# Nanobody substitutions against Nosema mRNA-decapping enzyme 1B

A tryptophan on a beta strand marks this site on mRNA-decapping enzyme 1B from Nosema, amid other aromatic residues, isoleucines and glutamates. All structures and binding effects described here come from computational prediction, not from laboratory measurement.

Target sequence: MKKYIQDNLVKRHIRSLDSNANKILFYTKTSSVYKHKCNAWEETGIEGTCIIYNQFFTNLKVICVLNRKKKDDFFLCIERNMKITREGNIVIIINTRTSEVYGMWFCESETIDEVIRILNN

Starting nanobody: QVQLVESGGGLVQAGGSLRLSCVVSGSGFLIDAIGWYRQAPGKQRELVAAIGFLGVTEYVDSVKGRFTISKDNAKKTVYLQMNSLKPEDTADYFCNLRIVFRGRRDVWGQGTQVTVSS

The predicted pose of the binder on its target:
């Protein structure tokens, strides 16, 4: 019952931000986002609940972090050209076409394996 | 937490070769760069070579063409292959790790002495 209610509340919230959001695939309360820029890692300041969902019609997965600290949330559409690896409690996502690189920290190591499994299908 | 273990230093004749190794232990942080610095007696510590997360390398001019930095992500090890060594390369060599996790900081190894005799 609690999980069903939480899932519906999370789903409604995500749809208000992305009208193409279909199904919640995973979420966890604590995550942080890093971006690799100009040969150095940047702390984006984006920290919060991480949600993975798919989109209607395309079935593409989106990983997002609802920022607790500031207005700007993080959204990343997972494309076929992305390489997903791990470094301890950090998931590294590399867009091999654009060379954009993100690091996503998660509190629990079990979360890392689940995130990687979901993002790789 | 994070530790760096250096090895491979020693005494070598001019024209010889050495390979320095730096093993990184620990997890849960992002690495900007791993590099080698050196310090000769009475001199300031200077960058020798560095390799970034995406594999971009940087060398001080005096070692270009002679030294090669490389990494093995599986072994969490960074190497400095030093060829055509000169007496001027004599110094303490330090591994440096620049990391990011809730702030940016440098981690240093203990150093390994390289002595090049003529």
């Amino acid at each position: 019952m609690k999980k069903y209610i939480q899932d519906n509340l999370v789903k409604r919230h995500i749809r208000s931000l992305d009208s193409n959001a279909n199904k919640i695939l995973f979420y966890t309360k604590t995550s942080s986002v890093y971006k690799h820029k100009c040969n150095a890692w940047e702390e984006t300041g984006i920290e919060g609940t991480c949600i993975i969902y798919n989109q209607f019609f395309t079935n593409l997965k989106v990983i997002c972090v609802l920022n607790r600290k500031k207005k700007d949330d993080f959204f990343l559409c997972i494309e076929r050209n992305m390489k997903i690896t791990r470094e301890g409690n950090i998931v590294i996502i590399i867009n091999t076409r654009t060379s954009e690189v993100y690091g996503m920290w998660f509190c629990e190591s079990e979360t890392i394996d689940e995130v990687i499994r979901i993002l790789n299908n | 937490q994070v530790q760096l273990v250096e090895s491979g230093g020693g005494l070598v004749q001019a024209g010889g070769s050495l390979r320095l190794s730096c093993v990184v232990s620990g997890s849960g942080f992002l690495i900007d760069a791993i590099g080698w610095y050196r310090q000769a007696p009475g001199k300031q510590r200077e960058l020798v070579a560095a390799i970034g997360f995406l594999g971009v390398t940087e060398y001080v001019d005096s070692v270009k063409g002679r030294f090669t930095i490389s990494k093995d992500n599986a072994k969490k090890t960074v190497y400095l292959q030093m060829n055509s060594l000169k007496p001027e390369d004599t110094a303490d060599y330090f591994c440096n790790l620049r990391i990011v996790f809730r702030g940016r900081r440098d981690v240093w190894g203990q150093g390994t002495q390289v002595t090049v005799s003529s």

Numbering runs sequentially along each chain, without an antibody scheme. The tryptophan is target W41, and all three binding loops reach it: L30 and D32 in CDR1, F53 in CDR2 and V100 in CDR3 rest against it, while binder I31, D32 and R104 form hydrogen bonds with it. Each trial is compared with the parent sequence, the best design so far, and its substitutions carry forward only if predicted binding improves.

## Trial 1: G103S and R104K

With G103S and R104K in CDR3, computed binding goes down. In the parent, the binder's G103 backbone hydrogen-bonds to target E43, and R104 to the backbone of target W41. Serine may restrict the turn and lysine may not reproduce arginine's reach, but the variant cannot be placed reliably.

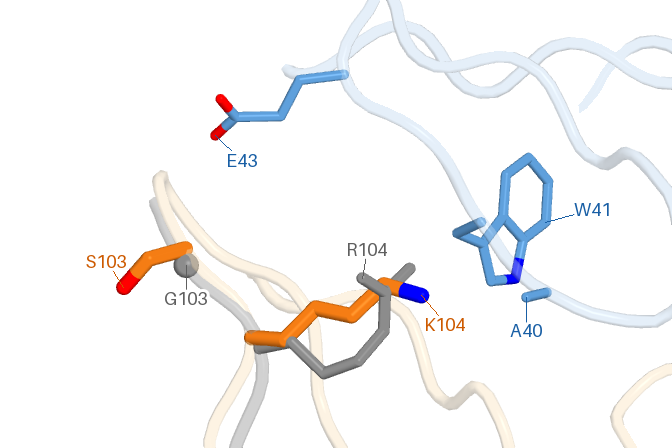
G103S and R104K near target A40, W41 and E43, with old side chains gray, new ones orange and target residues blue. Only one of the repeated predictions is pictured each time, with dashes for its possible hydrogen bonds; the discussion ignores those that don't recur across predictions.

## Trial 2: R102K and G103A

R102K with G103A is predicted to weaken binding. Both parent CDR3 residues bond to target E43 through their backbones; the new contacts are uncertain. Lysine preserves the positive charge, so a change in loop shape is a plausible cause.

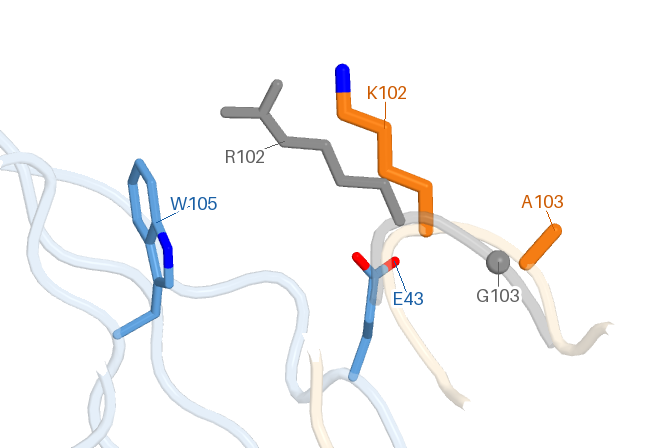
R102K and G103A beside target E43 and W105.

## Trial 3: L30R, F53V and G103M

Combining L30R, F53V and G103M sends computed binding sharply down. Binder L30 originally lies against target Y34, W41 and I90, F53 against H36, W41 and I92, and binder G103 bonds to E43. No dependable pose emerges. Adding charge to a nonpolar patch, removing a ring and replacing glycine could each contribute.

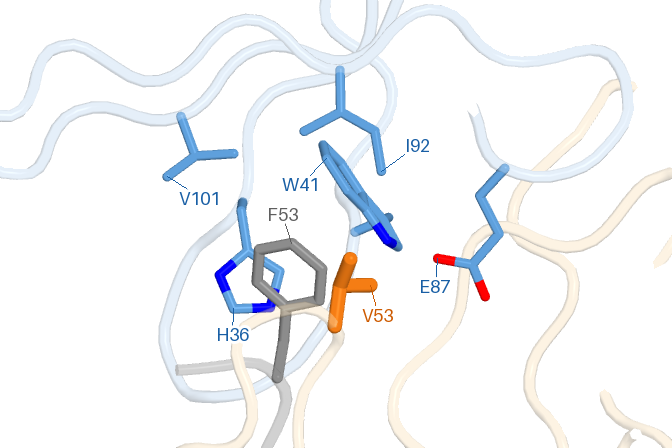
F53V among target H36, W41, E87, I92 and V101.

## Trial 4: R102G and G103A

Computed binding falls with R102G and G103A. The variant's placement is unclear, as is the fate of these residues' backbone bonds to target E43. Every replacement of binder G103 so far accompanies a loss, suggesting that CDR3 needs glycine's flexibility, though none is tested alone.

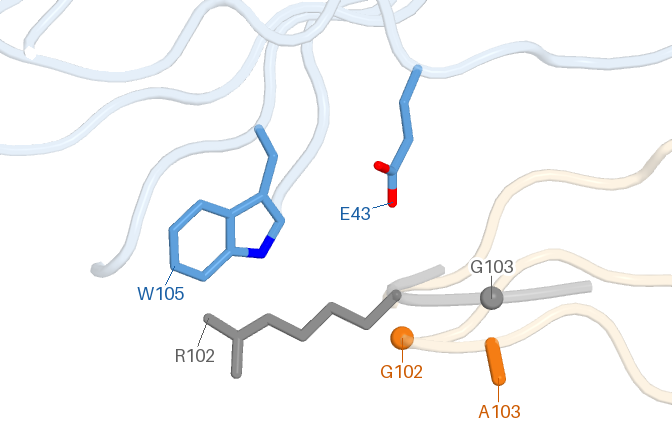
R102G and G103A with target E43 and W105.

## Trial 5: S27D and D32I

The CDR1 pair S27D and D32I is predicted to weaken binding greatly. Parent S27 grazes target E87 and G88, while D32 contacts A40 and W41 and bonds to the W41 backbone. Aspartate could repel E87, and isoleucine's side chain cannot hydrogen-bond, but the modelled complex is too uncertain to confirm either explanation.

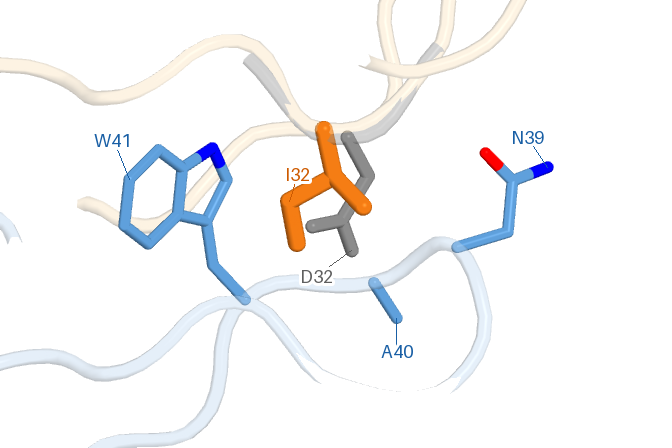
D32I laid onto the parent's pose, near target N39, A40 and W41.

## Trial 6: F29K, V56I and V100Y

F29K, V56I and V100Y together bring a large drop in computed binding. In the parent, F29 brushes target E87 and I90, V56 brushes N39, and V100 sits against Y34, W41 and E43. Tyrosine may be too bulky for the valine's space, although there is no trustworthy pose to show it.

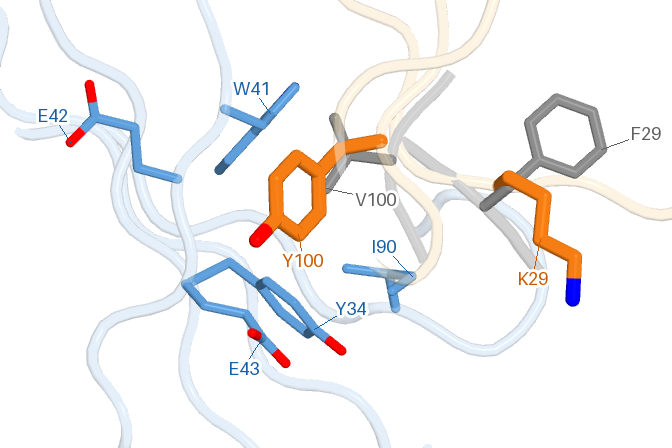
V100Y and F29K with target Y34, W41, E42, E43 and I90.

## Trial 7: S27Y, L54I and V100S

With S27Y, L54I and V100S, computed binding goes down steeply. The new interface is unresolved. Serine would offer target Y34 and W41 less nonpolar surface than valine does. Altered branching at binder 54, which meets target H36, or added bulk at binder 27 could also matter.

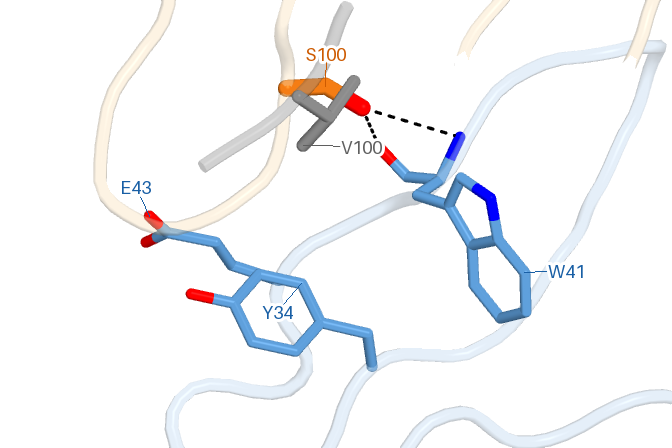
V100S beside target Y34, W41 and E43.

## Trial 8: S27M, D32R and F101Y

S27M, D32R and F101Y are predicted to weaken binding severely. They enlarge a peripheral CDR1 residue, reverse a charge beside target W41, and add a hydroxyl to the CDR3 ring touching target W105. Losing the aspartate's hydrogen bond may hurt, but the variant's contacts cannot be assigned.

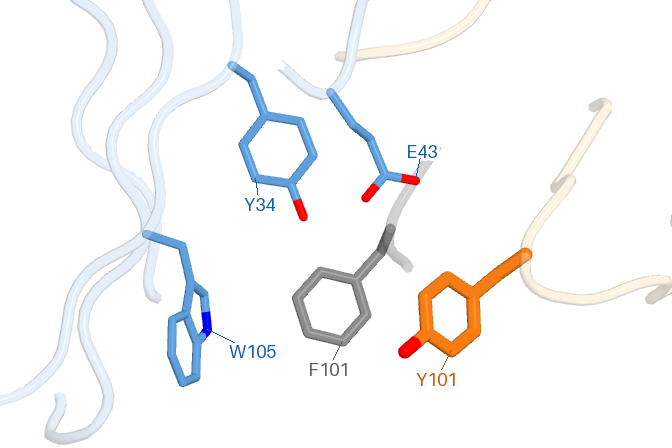
F101Y overlaid on the parent's pose, with target Y34, E43 and W105.

## Trial 9: F29L and F101L

F29L and F101L lower computed binding. Binder L29 skims target E87 and I90 as phenylalanine does. Binder L101 keeps the contact with target W105 and adds Y34, but neighboring R102 loses its backbone bond to target E43. That loss may outweigh the added packing.

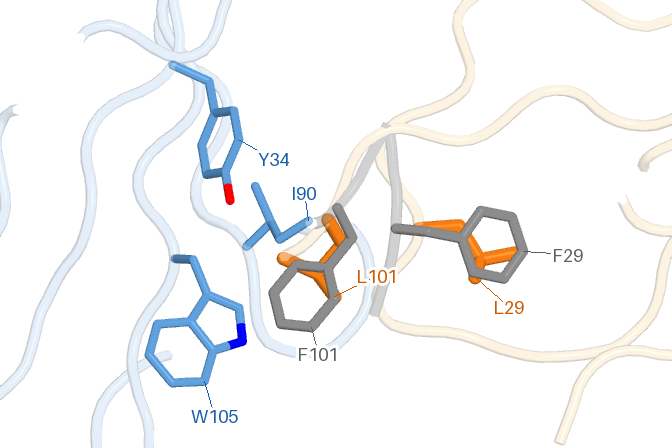
F101L and F29L near target Y34, I90 and W105.

## Trial 10: D32M and G52Y

With D32M and G52Y, computed binding goes up, and both enter the parent sequence. In CDR2, Y52 rests on target N39, where glycine makes no lasting contact. In CDR1, M32 gives up aspartate's contacts with target A40 and W41.

The nanobody also shifts. Its L30 leaves target Y34, W41 and I90, while its G28 and F29 backbones bond to target E87 and I31 packs against that glutamate. The gain may come from this rearrangement, and neither substitution can be credited alone.

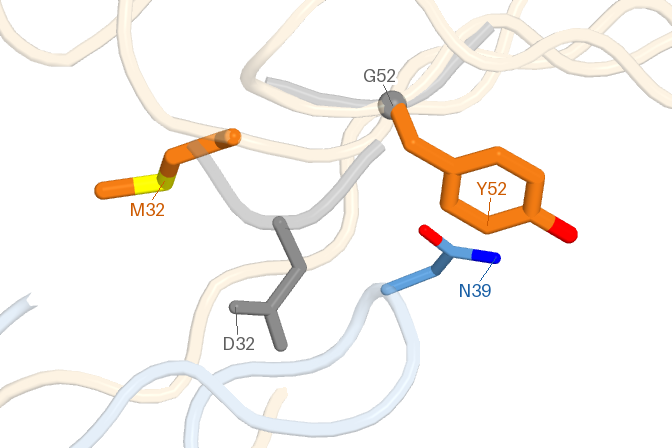
D32M and G52Y near target N39, with the earlier binder laid onto the new pose.

## Trial 11: G28I, L30M and V56A

G28I, L30M and V56A are predicted to strengthen binding, and all carry forward. Binder M30 keeps leucine's backbone bond to target E87 and adds packing there, while I31 trades packing on E87 for a backbone bond.

There are losses too: binder I28 lacks glycine's bond to E87, A56 only grazes target N39 where valine packs, and binder F101 loses contact with target G103. A better fit of CDR1 around the glutamate may more than compensate.

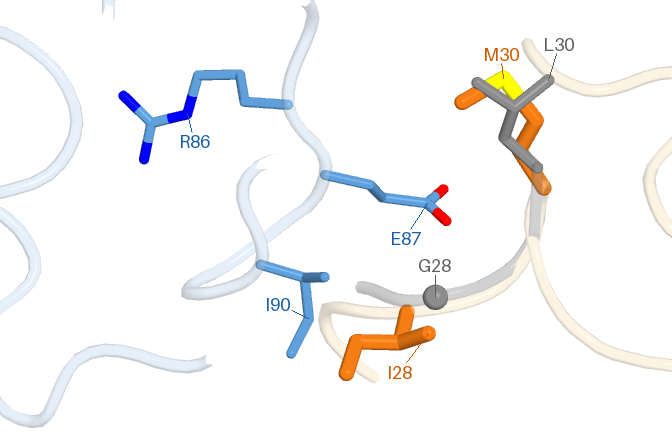
L30M and G28I beside target R86, E87 and I90.

## Trial 12: M32N and G55D

Computed binding rises with M32N and G55D, which join the parent sequence. Neither position holds a steady target contact before or after, so direct interactions do not explain the result. Elsewhere, binder I28 settles against target E87, F101 regains target G103, and R104 bonds to the target W41 backbone. The polar replacements may act through the shapes of CDR1 and CDR2.

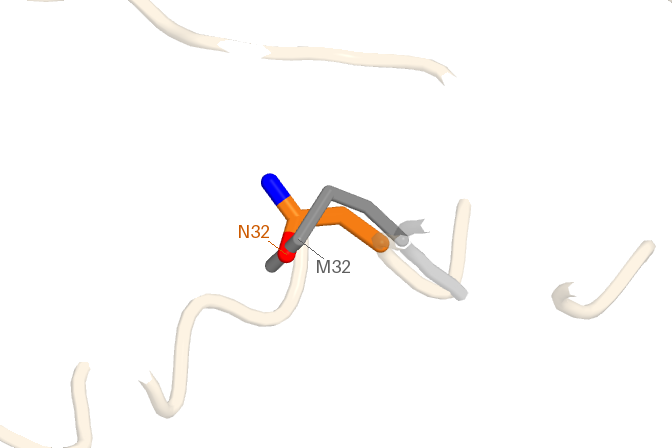
M32N, with no target residue close enough to be drawn.

## Trial 13: Y52F and R102T

Y52F with R102T is predicted to weaken binding. Binder F52 still lies against target N39. In the current parent, R102 hydrogen-bonds to target S32, forms a salt bridge with E47, rests on W105 and bonds through its backbone to Y34. Threonine retains only the Y34 and W105 contacts, which points to arginine's length and charge as the likelier loss.

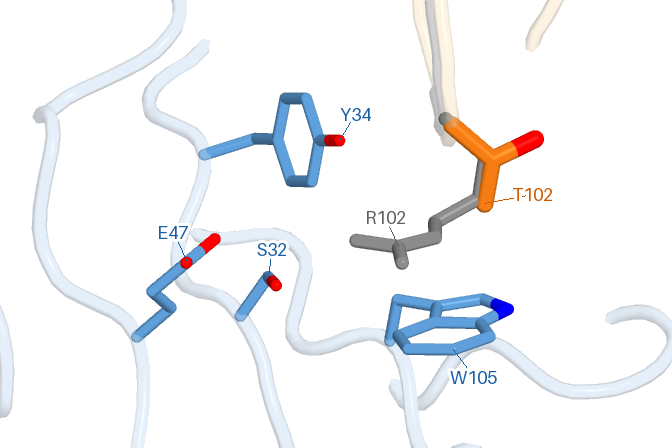
R102T among target S32, Y34, E47 and W105.

## Trial 14: Y52I, F53Y and F101Q

Under Y52I, F53Y and F101Q, computed binding drops sharply. Parent Y52 meets target N39, F53 meets H36, W41 and I92, and F101 now lies against target Y34, W41, I90 and G103. The variant has no reliable placement. Added polarity may suit these largely nonpolar surfaces poorly, and isoleucine lacks tyrosine's flat face.

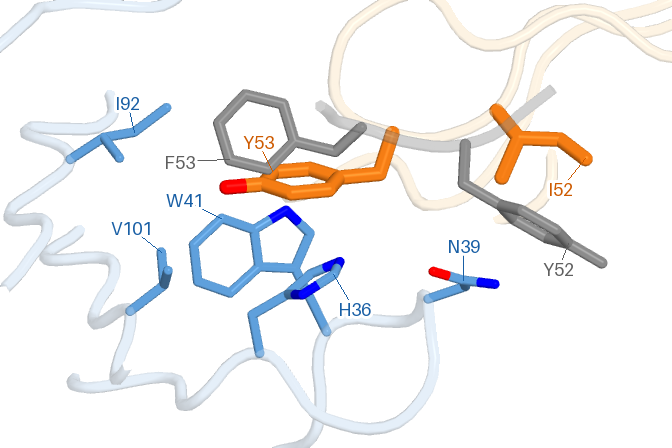
F53Y and Y52I with target H36, N39, W41, I92 and V101.

## Trial 15: F29N and F53S

F29N and F53S are predicted to weaken binding greatly, and the nanobody adopts a different pose. Binder N29 loses the backbone bond to target E87 and only skims Y34, I90 and W105. Binder S53 still touches target W41 and hydrogen-bonds to H36 and the N39 backbone, but phenylalanine's packing against H36 and I92 is gone. The new polar bonds apparently cannot make up for these losses.

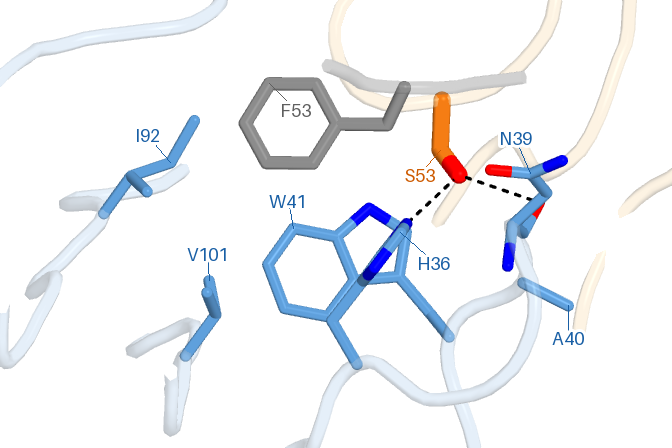
F53S near target H36, N39, A40, W41, I92 and V101.

## Trial 16: F29M and F101W

Computed binding goes far down with F29M and F101W. Parent F29 bonds to target E87 through its backbone, while F101 fits against target Y34, W41, I90 and G103. Tryptophan may overfill that space, but the new geometry is uncertain and methionine could share responsibility.

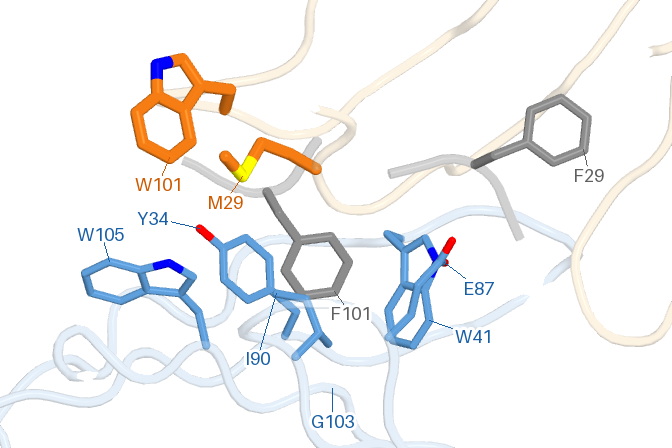
F101W and F29M laid onto the parent's pose, with target Y34, W41, E87, I90, G103 and W105.

## Trial 17: M30I and R102Y

M30I and R102Y produce a large fall in computed binding. Binder I30 preserves methionine's contacts with target E87. Binder Y102 keeps target Y34 and W105 but loses the S32 hydrogen bond and E47 salt bridge. Threonine loses the same interactions, supporting the inference that arginine's charged tip matters here.

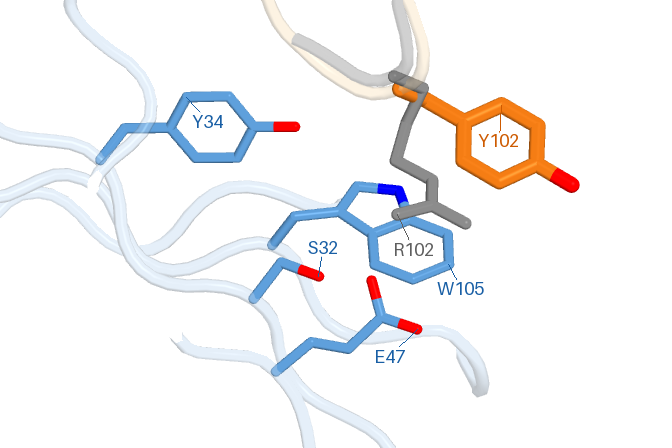
R102Y among target S32, Y34, E47 and W105.

## Trial 18: M30G, N32D and Y52A

M30G, N32D and Y52A are predicted to weaken binding severely, leaving the pose undetermined. Glycine and alanine remove side chains that rest on target E87 and N39, respectively, which may explain the decline. Binder N32 has no steady target contact, so the effect of restoring aspartate is unclear.

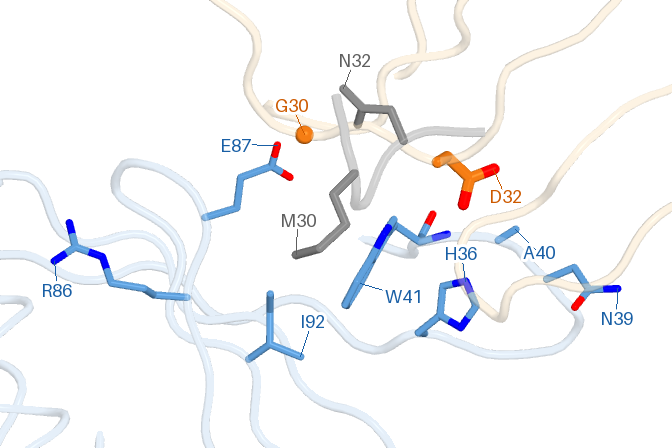
M30G and N32D overlaid on the parent's pose, with target residues including N39, W41 and E87.

## The resulting design

The best design comes from trial 12 and carries G28I, L30M, D32N, G52Y, G55D and V56A. Its computed binding is far stronger than the starting nanobody's, and its interface is predicted with confidence.

Final sequence: QVQLVESGGGLVQAGGSLRLSCVVSGSIFMINAIGWYRQAPGKQRELVAAIYFLDATEYVDSVKGRFTISKDNAKKTVYLQMNSLKPEDTADYFCNLRIVFRGRRDVWGQGTQVTVSS

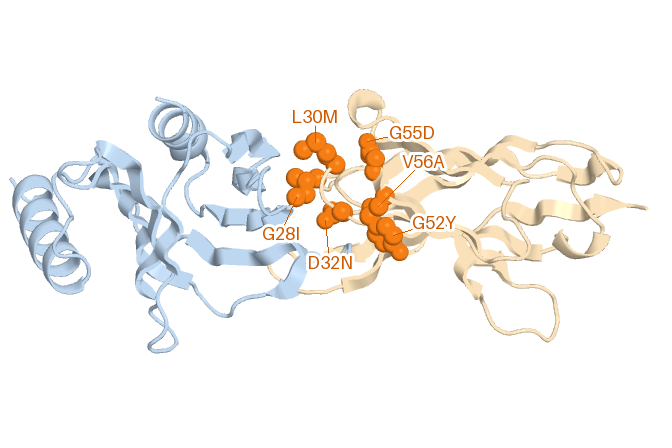
The whole final complex, with the target pale blue, the binder pale orange and side chains that differ from the start as orange spheres.

## What this target wants from a binder

The predictions favor closely fitted nonpolar side chains around target W41: binder I31, F53, V100 and F101, which together also cover target Y34, H36, I90 and I92. They favor an aromatic ring at binder 52 against target N39, and arginine at binder 102 to reach target S32 and E47 while lying on W105.

Target E87 is held by the backbone of binder residues 29 to 31, with nonpolar I28 and M30 alongside, so CDR1 shape probably matters as well as its chemistry. Binder R104 adds a bond to the target W41 backbone, and polar residues are accommodated at binder 32 and 55, away from direct contact.

The predictions argue against shrinking or adding polarity to binder F53, changing the size or polarity of V100 or F101, removing the charge of R102, and, at least in the starting pose, replacing binder G103. Because every trial combines substitutions, these preferences for individual positions remain inferences.